Mutational analysis of a minibinder against an Acidocella SCO family protein

The starting design is a 63-residue, three-helix minibinder directed at an SCO family protein from Acidocella sp. All structures and binding outcomes described here come from computational prediction, not from measurement.

Target sequence: MRRSFALLAALLLAAAHTARAQSAISVPDPSFGGNFTLLTSANMPVTLQNFHGTNLVLTFGASPPALARLAQALSLADPSGEKIRAALITTAPVTPPPRVTLLSGPAPAVRQAAAEYNATNPVLATKLFYFLGPTGKFIALIPTSLTPGQMAGQLKRLSR

Starting binder sequence: SREVREDYITIKIHQIFVYVKKHGTLEERKEYKRRLEEKMRETKSPRFLELLEALHKTKFAGL

Predicted complex (target, then binder):
Amino acid sequence: MRRSFALLAALLLAAAHTARAQSAISVPDPSFGGNFTLLTSANMPVTLQNFHGTNLVLTFGASPPALARLAQALSLADPSGEKIRAALITTAPVTPPPRVTLLSGPAPAVRQAAAEYNATNPVLATKLFYFLGPTGKFIALIPTSLTPGQMAGQLKRLSR
Amino acid sequence: SREVREDYITIKIHQIFVYVKKHGTLEERKEYKRRLEEKMRETKSPRFLELLEALHKTKFAGL
Repeated sequence: MRRSFALLAALLLAAAHTARAQSAISVPDPSFGGNFTLLTSANMPVTLQNFHGTNLVLTFGASPPALARLAQALSLADPSGEKIRAALITTAPVTPPPRVTLLSGPAPAVRQAAAEYNATNPVLATKLFYFLGPTGKFIALIPTSLTPGQMAGQLKRLSR
Repeated sequence: SREVREDYITIKIHQIFVYVKKHGTLEERKEYKRRLEEKMRETKSPRFLELLEALHKTKFAGL
């Protein structure tokens, strides 16, 4: 266990040094992710399993301009809307753009969802999208600062 | 761009620290805290410094 940990930490640190180039590094990490039970705007319960079968982009507080860039990127990467879904998890009274589902609920449930994704610090969490595979496993973080074209490229790459 | 590069570096550090917080010994966590503080002293970008400070607060509060 300790040997595996040290090797994994060294590999991630080495990747951080080489990742000064502008590309997302996808390293599976079971420390990110977990189930949630939240409510749609129609007050219907939704869990992570409701998204199985598609890739999923989560955000815990990306700004309206970042959400607009995500919506544009989704239209470029997945024009049919059949491969990649997206959700904003927040207690804030916001209306996300098309292609982004609002998920909310009691504050403890929203906080617990954020904790499962290591998204409890808003300075960090508002700058990141959380990309999940079709089985609900965490795949990668995507910076919200990407242009829609750059973001679409990452969405295509990460979705297989 | 500089912002995107800073964000990718932040992403990698964040993933390392999430792993170290969950699986690391106290001494390992203290060493990564020290490395982060060194990076914060070297960094000239105020935007990047804010991101590194958020990582420091999140991962090492109480050390």

Helix 1 of the binder supplies most of the interface. Its Ile11 rests against target Leu128, Leu141 and Pro143, its Asp7 hydrogen-bonds to target Ser145, and its His14, Gln15 and Val18 gather around target Phe32. Binder Ile16, Tyr19 and Val20 meet the target's N-terminal helix, as does Glu28 from helix 2. Helix 3 lies along target Asn121, Val123, Leu124 and Lys127. Each mutant is built from, and compared with, the best design so far, called the parent.

1. His14Phe + Lys57Glu is predicted to boost binding. Binder His14 lies against target Phe32 and hydrogen-bonds to the backbone of target Asn118. Phenylalanine gives up that bond but keeps both neighbors and also reaches target Leu128 and Leu141, a largely nonpolar site suited to an aromatic ring. Position 57 has no stable contact with either side chain. The binder also shifts, and its Lys21 gains a hydrogen bond to target Asn118, so the gain cannot be assigned to the ring alone. This mutant becomes the parent.

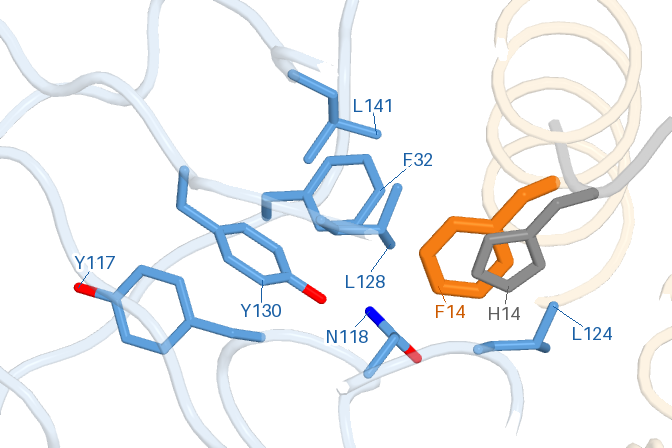
His14Phe, with the old side chain in gray, the new one in orange and target residues, including Phe32, Asn118, Leu128 and Leu141, in blue. The close-ups each come from a single predicted structure, whose polar contacts are dashed; the text follows the consensus of the predictions, so the two can differ.

2. Ile9Val + Thr25Asn is predicted to be neutral. The smaller valine keeps the contact with target Ala16 and adds Ala15. In the binder's loop, Thr25 only grazes target Met1, and asparagine has no lasting partner. Both mutations appear to leave the important packing intact, and the parent is retained.

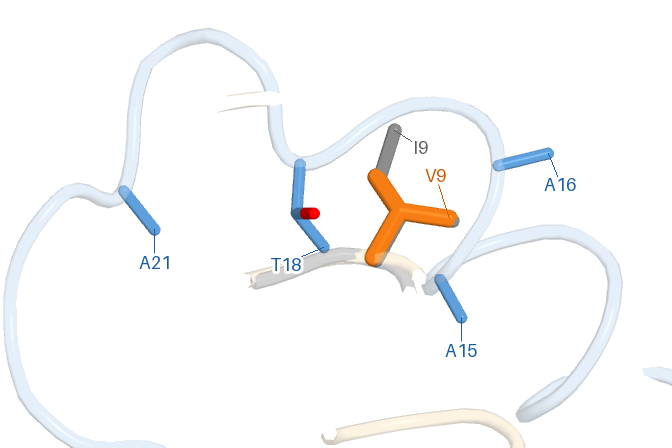
Ile9Val beside target Ala15, Ala16, Thr18 and Ala21.

3. His23Lys + Lys39Asn underperforms badly in silico. Binder His23 hydrogen-bonds to target Asp29, whereas lysine, despite its complementary charge, finds no partner. Asn39 loses only a faint contact with target Ala16. Elsewhere, binder Lys21 loses its bond to target Asn118, and binder Leu51 moves from target Lys127 to Leu124. The lost hydrogen bonds are a plausible cause, although the two mutations are not tested separately. Neither is kept.

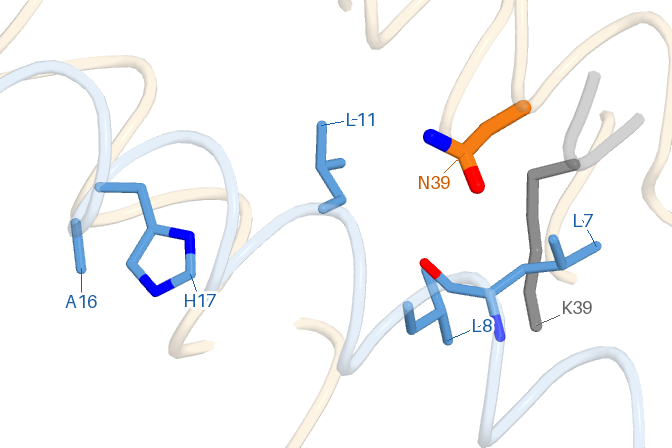
Lys39Asn with target Leu7, Leu8, Leu11, Ala16 and His17.

4. Glu28Trp + Lys59Phe is superior by the score. Binder Glu28 packs against target Phe5, but the bulkier tryptophan makes no persistent contact. At position 59 the pattern is reversed: lysine has no partner, while phenylalanine settles against target Asn118. Nearby, binder Glu57 gains a hydrogen bond to target Asn121, as the backbone of binder Ala54 loses one. The contacts suggest that the benefit comes from helix 3, without proving it. Both mutations pass into the new parent.

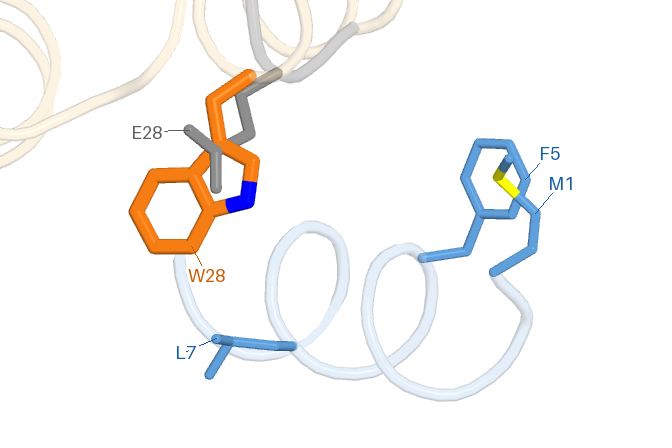
Glu28Trp with target Met1, Phe5 and Leu7.

5. With Arg5Leu + Lys12Met, predicted binding is essentially unchanged. Position 5 stays clear of the target as either residue. Binder Lys12 packs against target Ala15 in this parent, and methionine preserves that contact while adding target Ile25. A long, uncharged chain can apparently stand in for lysine here, but the parent stays as it is.

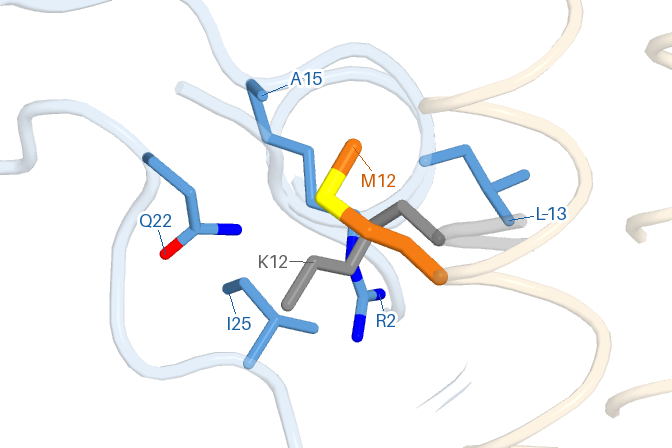
Lys12Met among target Leu13, Ala15, Gln22 and Ile25.

6. Ile13Val + Ile16Leu + Lys22Leu is predicted to diminish binding. The first two mutations are conservative: Val13 just brushes target Leu12, and Leu16 keeps the contact with target Ala15. Binder Lys22, however, forms a salt bridge with target Asp29 and a hydrogen bond with Ser31. Leucine can form neither and simply lies against target Ser31 and Phe32. The binder moves, and its Tyr8, Ile11 and Phe14 lose target Pro143, Ile142 and Phe32, respectively. Removing a polar anchor may have loosened helix 1, and the mutant is discarded.

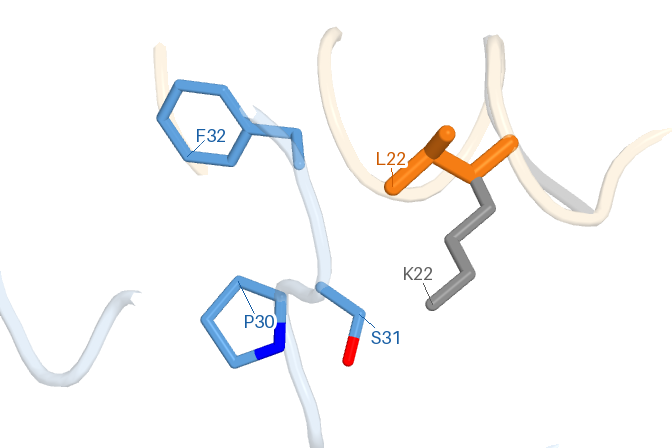
Lys22Leu near target Pro30, Ser31 and Phe32, with the old binder laid onto the new pose.

7. Phe17Ser + Trp28Glu + Arg47Tyr outperforms the parent in silico. Position 17 makes no stable contact before or after. Restoring Glu28 recovers the packing against target Phe5 and adds a salt bridge to target Arg2. Binder Arg47 places a positive charge close to target Lys127; tyrosine removes this likely repulsion and both packs against and hydrogen-bonds to the lysine. In the shifted pose, binder Lys12 bonds to the backbone of target Ile25, while binder Lys21 and Lys22 lose contacts. Better charge matching at positions 28 and 47 is a reasonable explanation, and all three mutations are carried forward.

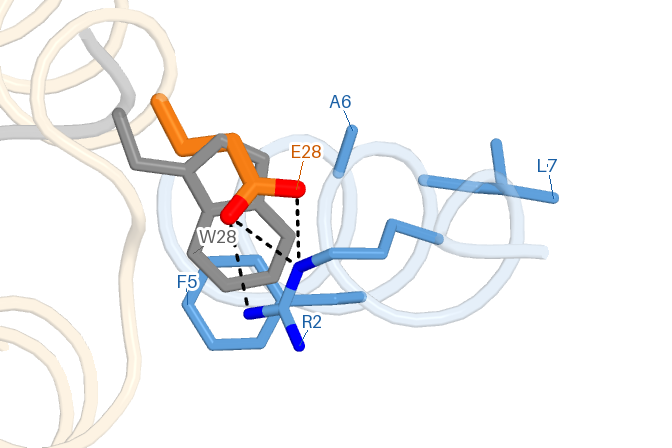
Trp28Glu with target Arg2, Phe5, Ala6 and Leu7.

8. Val4Ala + Phe14Arg + Lys22Glu is predicted to be strongly deleterious. The mutant cannot be placed on the target with confidence, so only the parent's contacts offer clues. There, binder Val4 and Lys22 touch the target lightly, whereas Phe14 is surrounded by target Phe32, Asn118, Leu124, Leu128 and Leu141. Arginine would bring a charge into this greasy pocket, and Glu22 would sit near the like-charged target Asp29. Either could contribute, and the parent is kept.

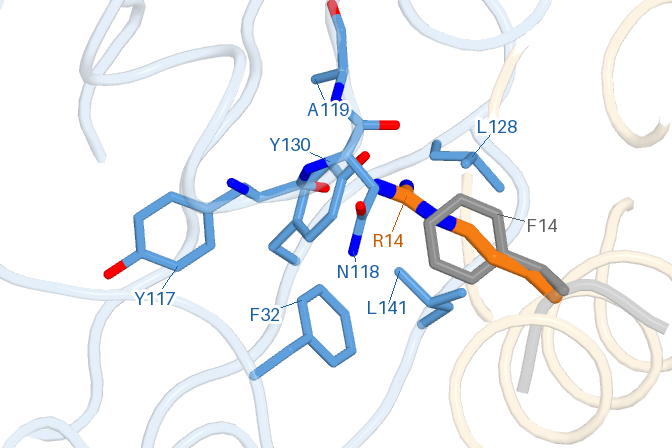
Phe14Arg among target Phe32, Asn118, Leu128 and Leu141, with the mutant laid onto the parent's pose.

9. Lys12Arg + Phe14His scores on a par with the parent. Arg12 still lies against target Gln22 but lacks the lysine's hydrogen bonds to the backbone of target Gln22 and Ile25. His14 holds on to target Phe32 and Leu141 and gives up the rest of the pocket. A smaller, more polar ring thus seems sufficient in this background, which cautions against crediting phenylalanine alone for the gain in mutant 1. The parent remains in place.

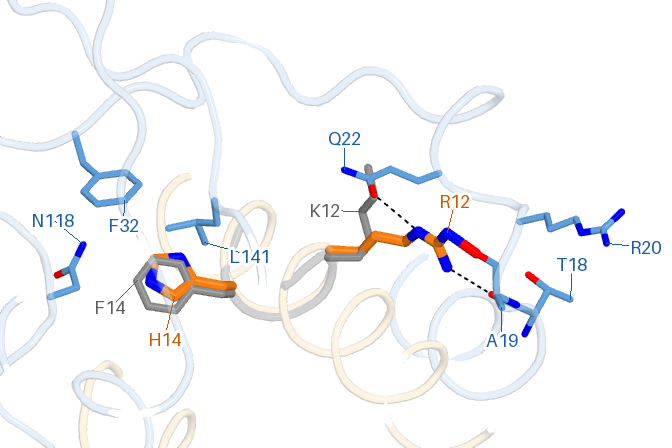
Phe14His and Lys12Arg with target Arg20, Gln22, Phe32, Asn118 and Leu141.

10. Tyr32Gln + Ala54Glu + Leu55Val makes no appreciable difference to predicted binding. Glutamine loses the tyrosine's contact with target Leu13. Glu54 keeps the alanine's packing against target Asn121, Val123 and Leu124 and adds a hydrogen bond to Asn121, while Val55 still reaches target Leu124. The pose shifts, with helix 1 exchanging some contacts for others. Gains and losses may cancel, and the mutations are not adopted.

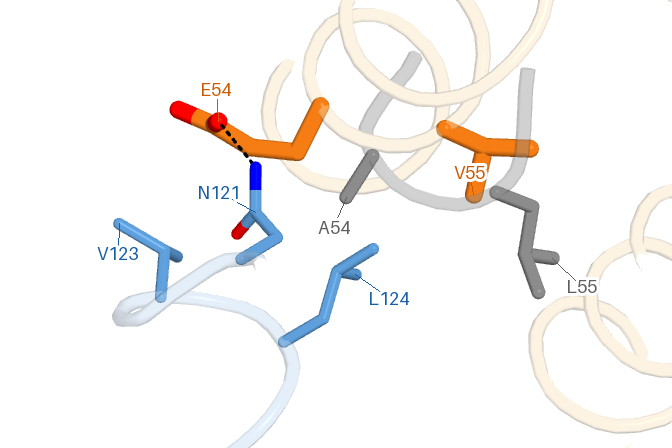
Ala54Glu and Leu55Val against target Asn121, Val123 and Leu124.

11. Lys12Arg + Glu42Lys is predicted to have a neutral effect. Here Arg12 donates hydrogen bonds to the backbone of target Arg20, Ala21 and Ser23, replacing those from lysine to Gln22 and Ile25. Position 42 stays off the interface with either charge. This stretch of the target seems to accommodate a long side chain in several ways, with no clear preference. The parent is unchanged.

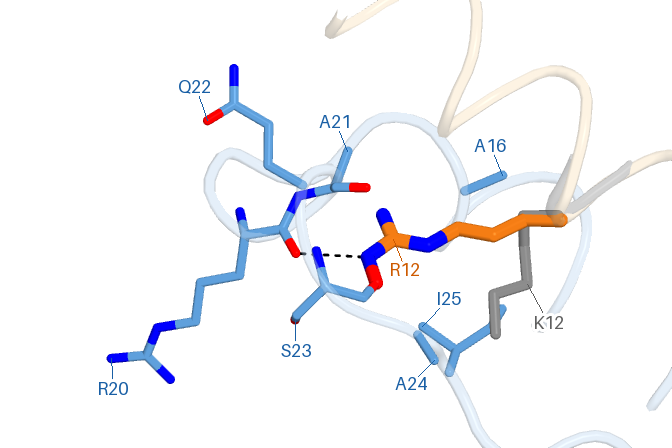
Lys12Arg beside target Ala16 and the segment from Arg20 to Ile25.

12. Lys12Glu + Gly24Asp is far inferior by the score. Glutamate cannot donate hydrogen bonds to backbone carbonyls, and position 12 loses its hold on target Ala16, Gln22 and Ile25. Asp24 loses the glycine's slight contact with target Arg2 and Phe5, and the binder adopts a different pose. Since methionine and arginine are tolerated at position 12, the negative charge is a likelier problem than the absence of lysine. Replacing a loop glycine may also strain the binder's turn. The mutant is set aside.

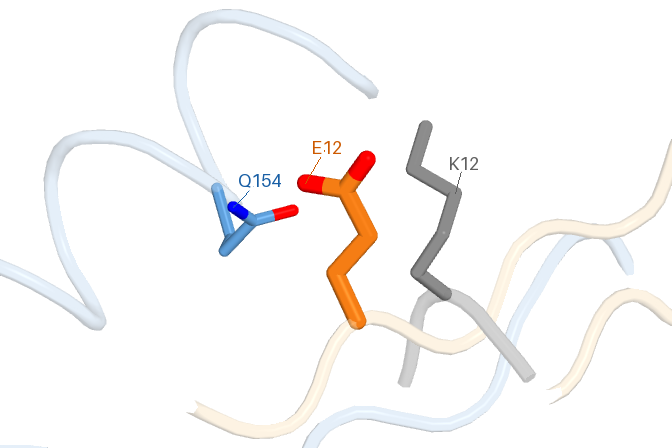
Lys12Glu with target Gln154, the old binder being laid onto the new pose.

13. Tyr8Gln + Phe14His + Lys39Met performs much like the parent in silico. Gln8 leaves target Pro143 and Leu146 and only skims target Ala19 and Gln22. His14 again keeps target Phe32 and Leu141. Met39 trades the lysine's packing against target Leu13 and hydrogen bond to His17 for nonpolar contacts with target Leu12 and Ala16. Fresh packing along the target's N-terminal helix may offset the losses, but the parent is not displaced.

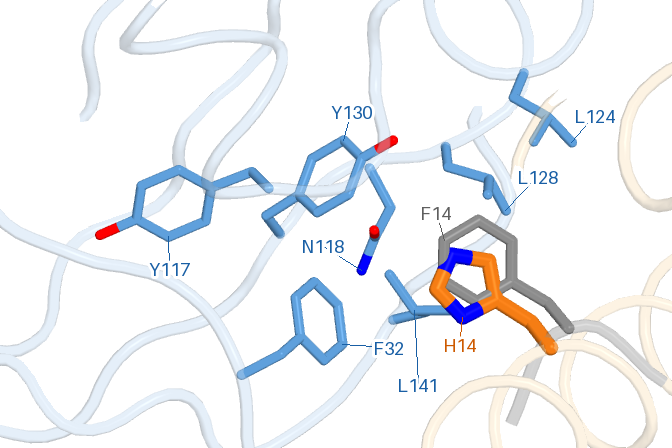
Phe14His among target Phe32, Asn118, Leu124, Leu128 and Leu141.

14. Ile11Arg + Lys39Arg is predicted to diminish binding sharply. Binder Ile11 fits against target Leu128, Leu141, Ile142 and Pro143. Arginine abandons this hydrophobic patch for target Phe138 and Ile139, bonding to the backbone of the latter. Arg39 loses target Leu13 and His17 and only grazes Leu12. As the pose shifts, binder Asp7 exchanges target Pro143 and Ser145 for a salt bridge with Arg157. The new polar contacts probably cannot repay the lost nonpolar packing, and the parent stands.

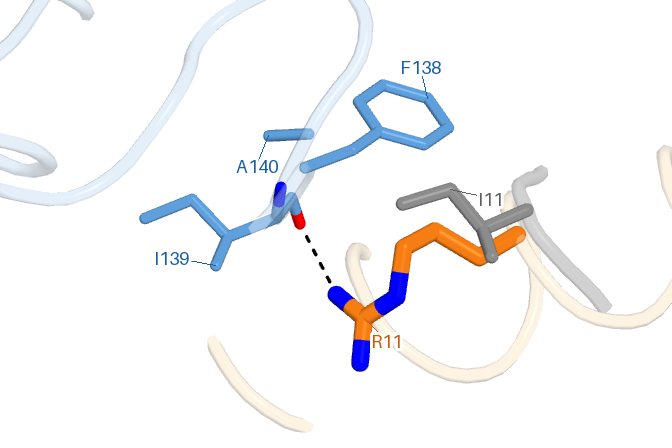
Ile11Arg near target Phe138, Ile139 and Ala140, with the old binder laid onto the new pose.

15. Ile11Val + Phe14Ile + Thr58Ile falls far below the parent in silico. Val11 keeps target Leu141 and Pro143 but no longer reaches Leu128 or Ile142. Ile14 touches only target Leu128, losing the Phe32 and Leu141 contacts that both ring side chains maintain. Ile58 moves from target Asn118 to Asn121 and Leu124, and the pose shifts. All three new residues are hydrophobic, which suggests that this surface selects for size and shape as well. None is retained.

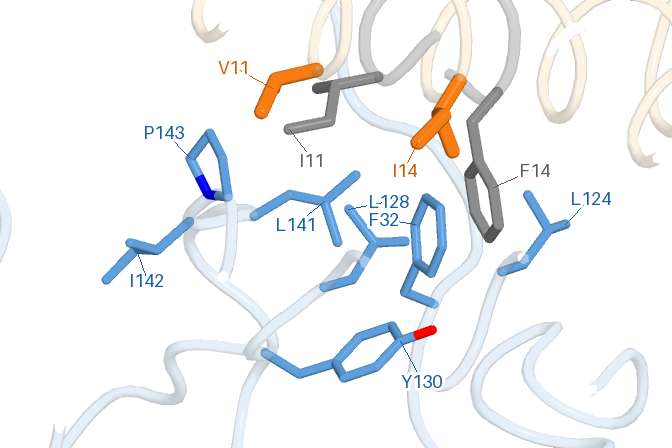
Phe14Ile and Ile11Val with target Phe32, Leu128, Leu141, Ile142 and Pro143.

16. Ile13Lys + Val18Ile + Val20Ala is predicted to be highly deleterious. Lys13 loses the isoleucine's packing against target Leu13 and Ala16, and Ala20 no longer reaches target Phe5 as valine does. Ile18 preserves the contact with target Phe32. The binder shifts, and its Ile9 also parts from target Ala16 and His17. A weakened nonpolar face against the target's N-terminal helix is the likely explanation, and the parent is kept.

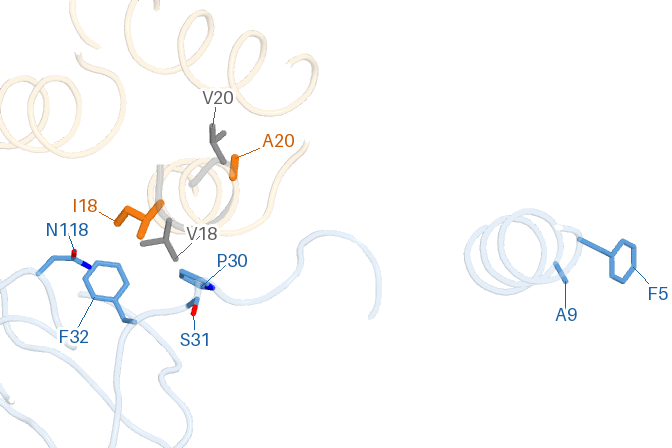
Val18Ile and Val20Ala with target Phe5, Ala9, Ser31 and Phe32.

The best design overall is mutant 7, which differs from the start by His14Phe + Phe17Ser + Arg47Tyr + Lys57Glu + Lys59Phe. It is predicted to bind far better than the starting design, and its interface is modelled with confidence.

Final binder sequence: SREVREDYITIKIFQISVYVKKHGTLEERKEYKRRLEEKMRETKSPYFLELLEALHETFFAGL

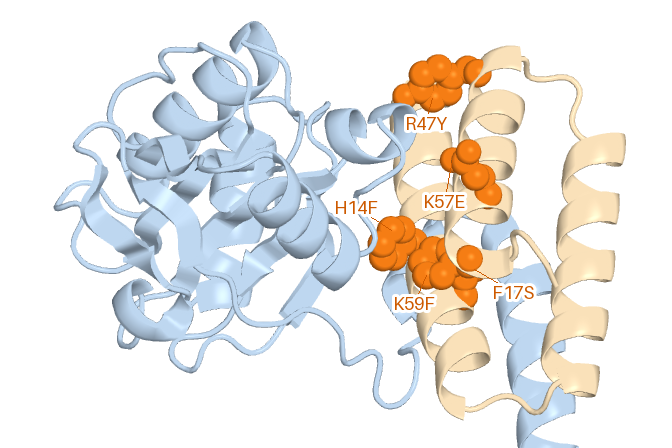
The final complex, with the target in pale blue, the binder in pale orange and the side chains that differ from the start as orange spheres.

Because every mutant combines mutations, the preferences of individual positions are inferences. The predictions favor a well-fitted core on helix 1: isoleucine at binder position 11 against target Leu128, Leu141 and Pro143, and a flat ring at position 14, phenylalanine or histidine, against target Phe32 and Leu141. They also favor nonpolar side chains at binder positions 13 and 20, facing target Leu13 and Phe5. Binder position 12 accepts a long basic or uncharged chain.

Around this core, the predictions favor complementary partners: binder Glu28 for target Arg2, Tyr47 for target Lys127, Glu57 for target Asn121 and Phe59 for target Asn118. They argue against arginine or a smaller aliphatic residue at binder positions 11 and 14, lysine at 13, alanine at 20 and a negative charge at 12. Binder Lys22, His23 and Gly24, at the end of helix 1, are best left alone, since every mutant that alters one of them is predicted to bind less well.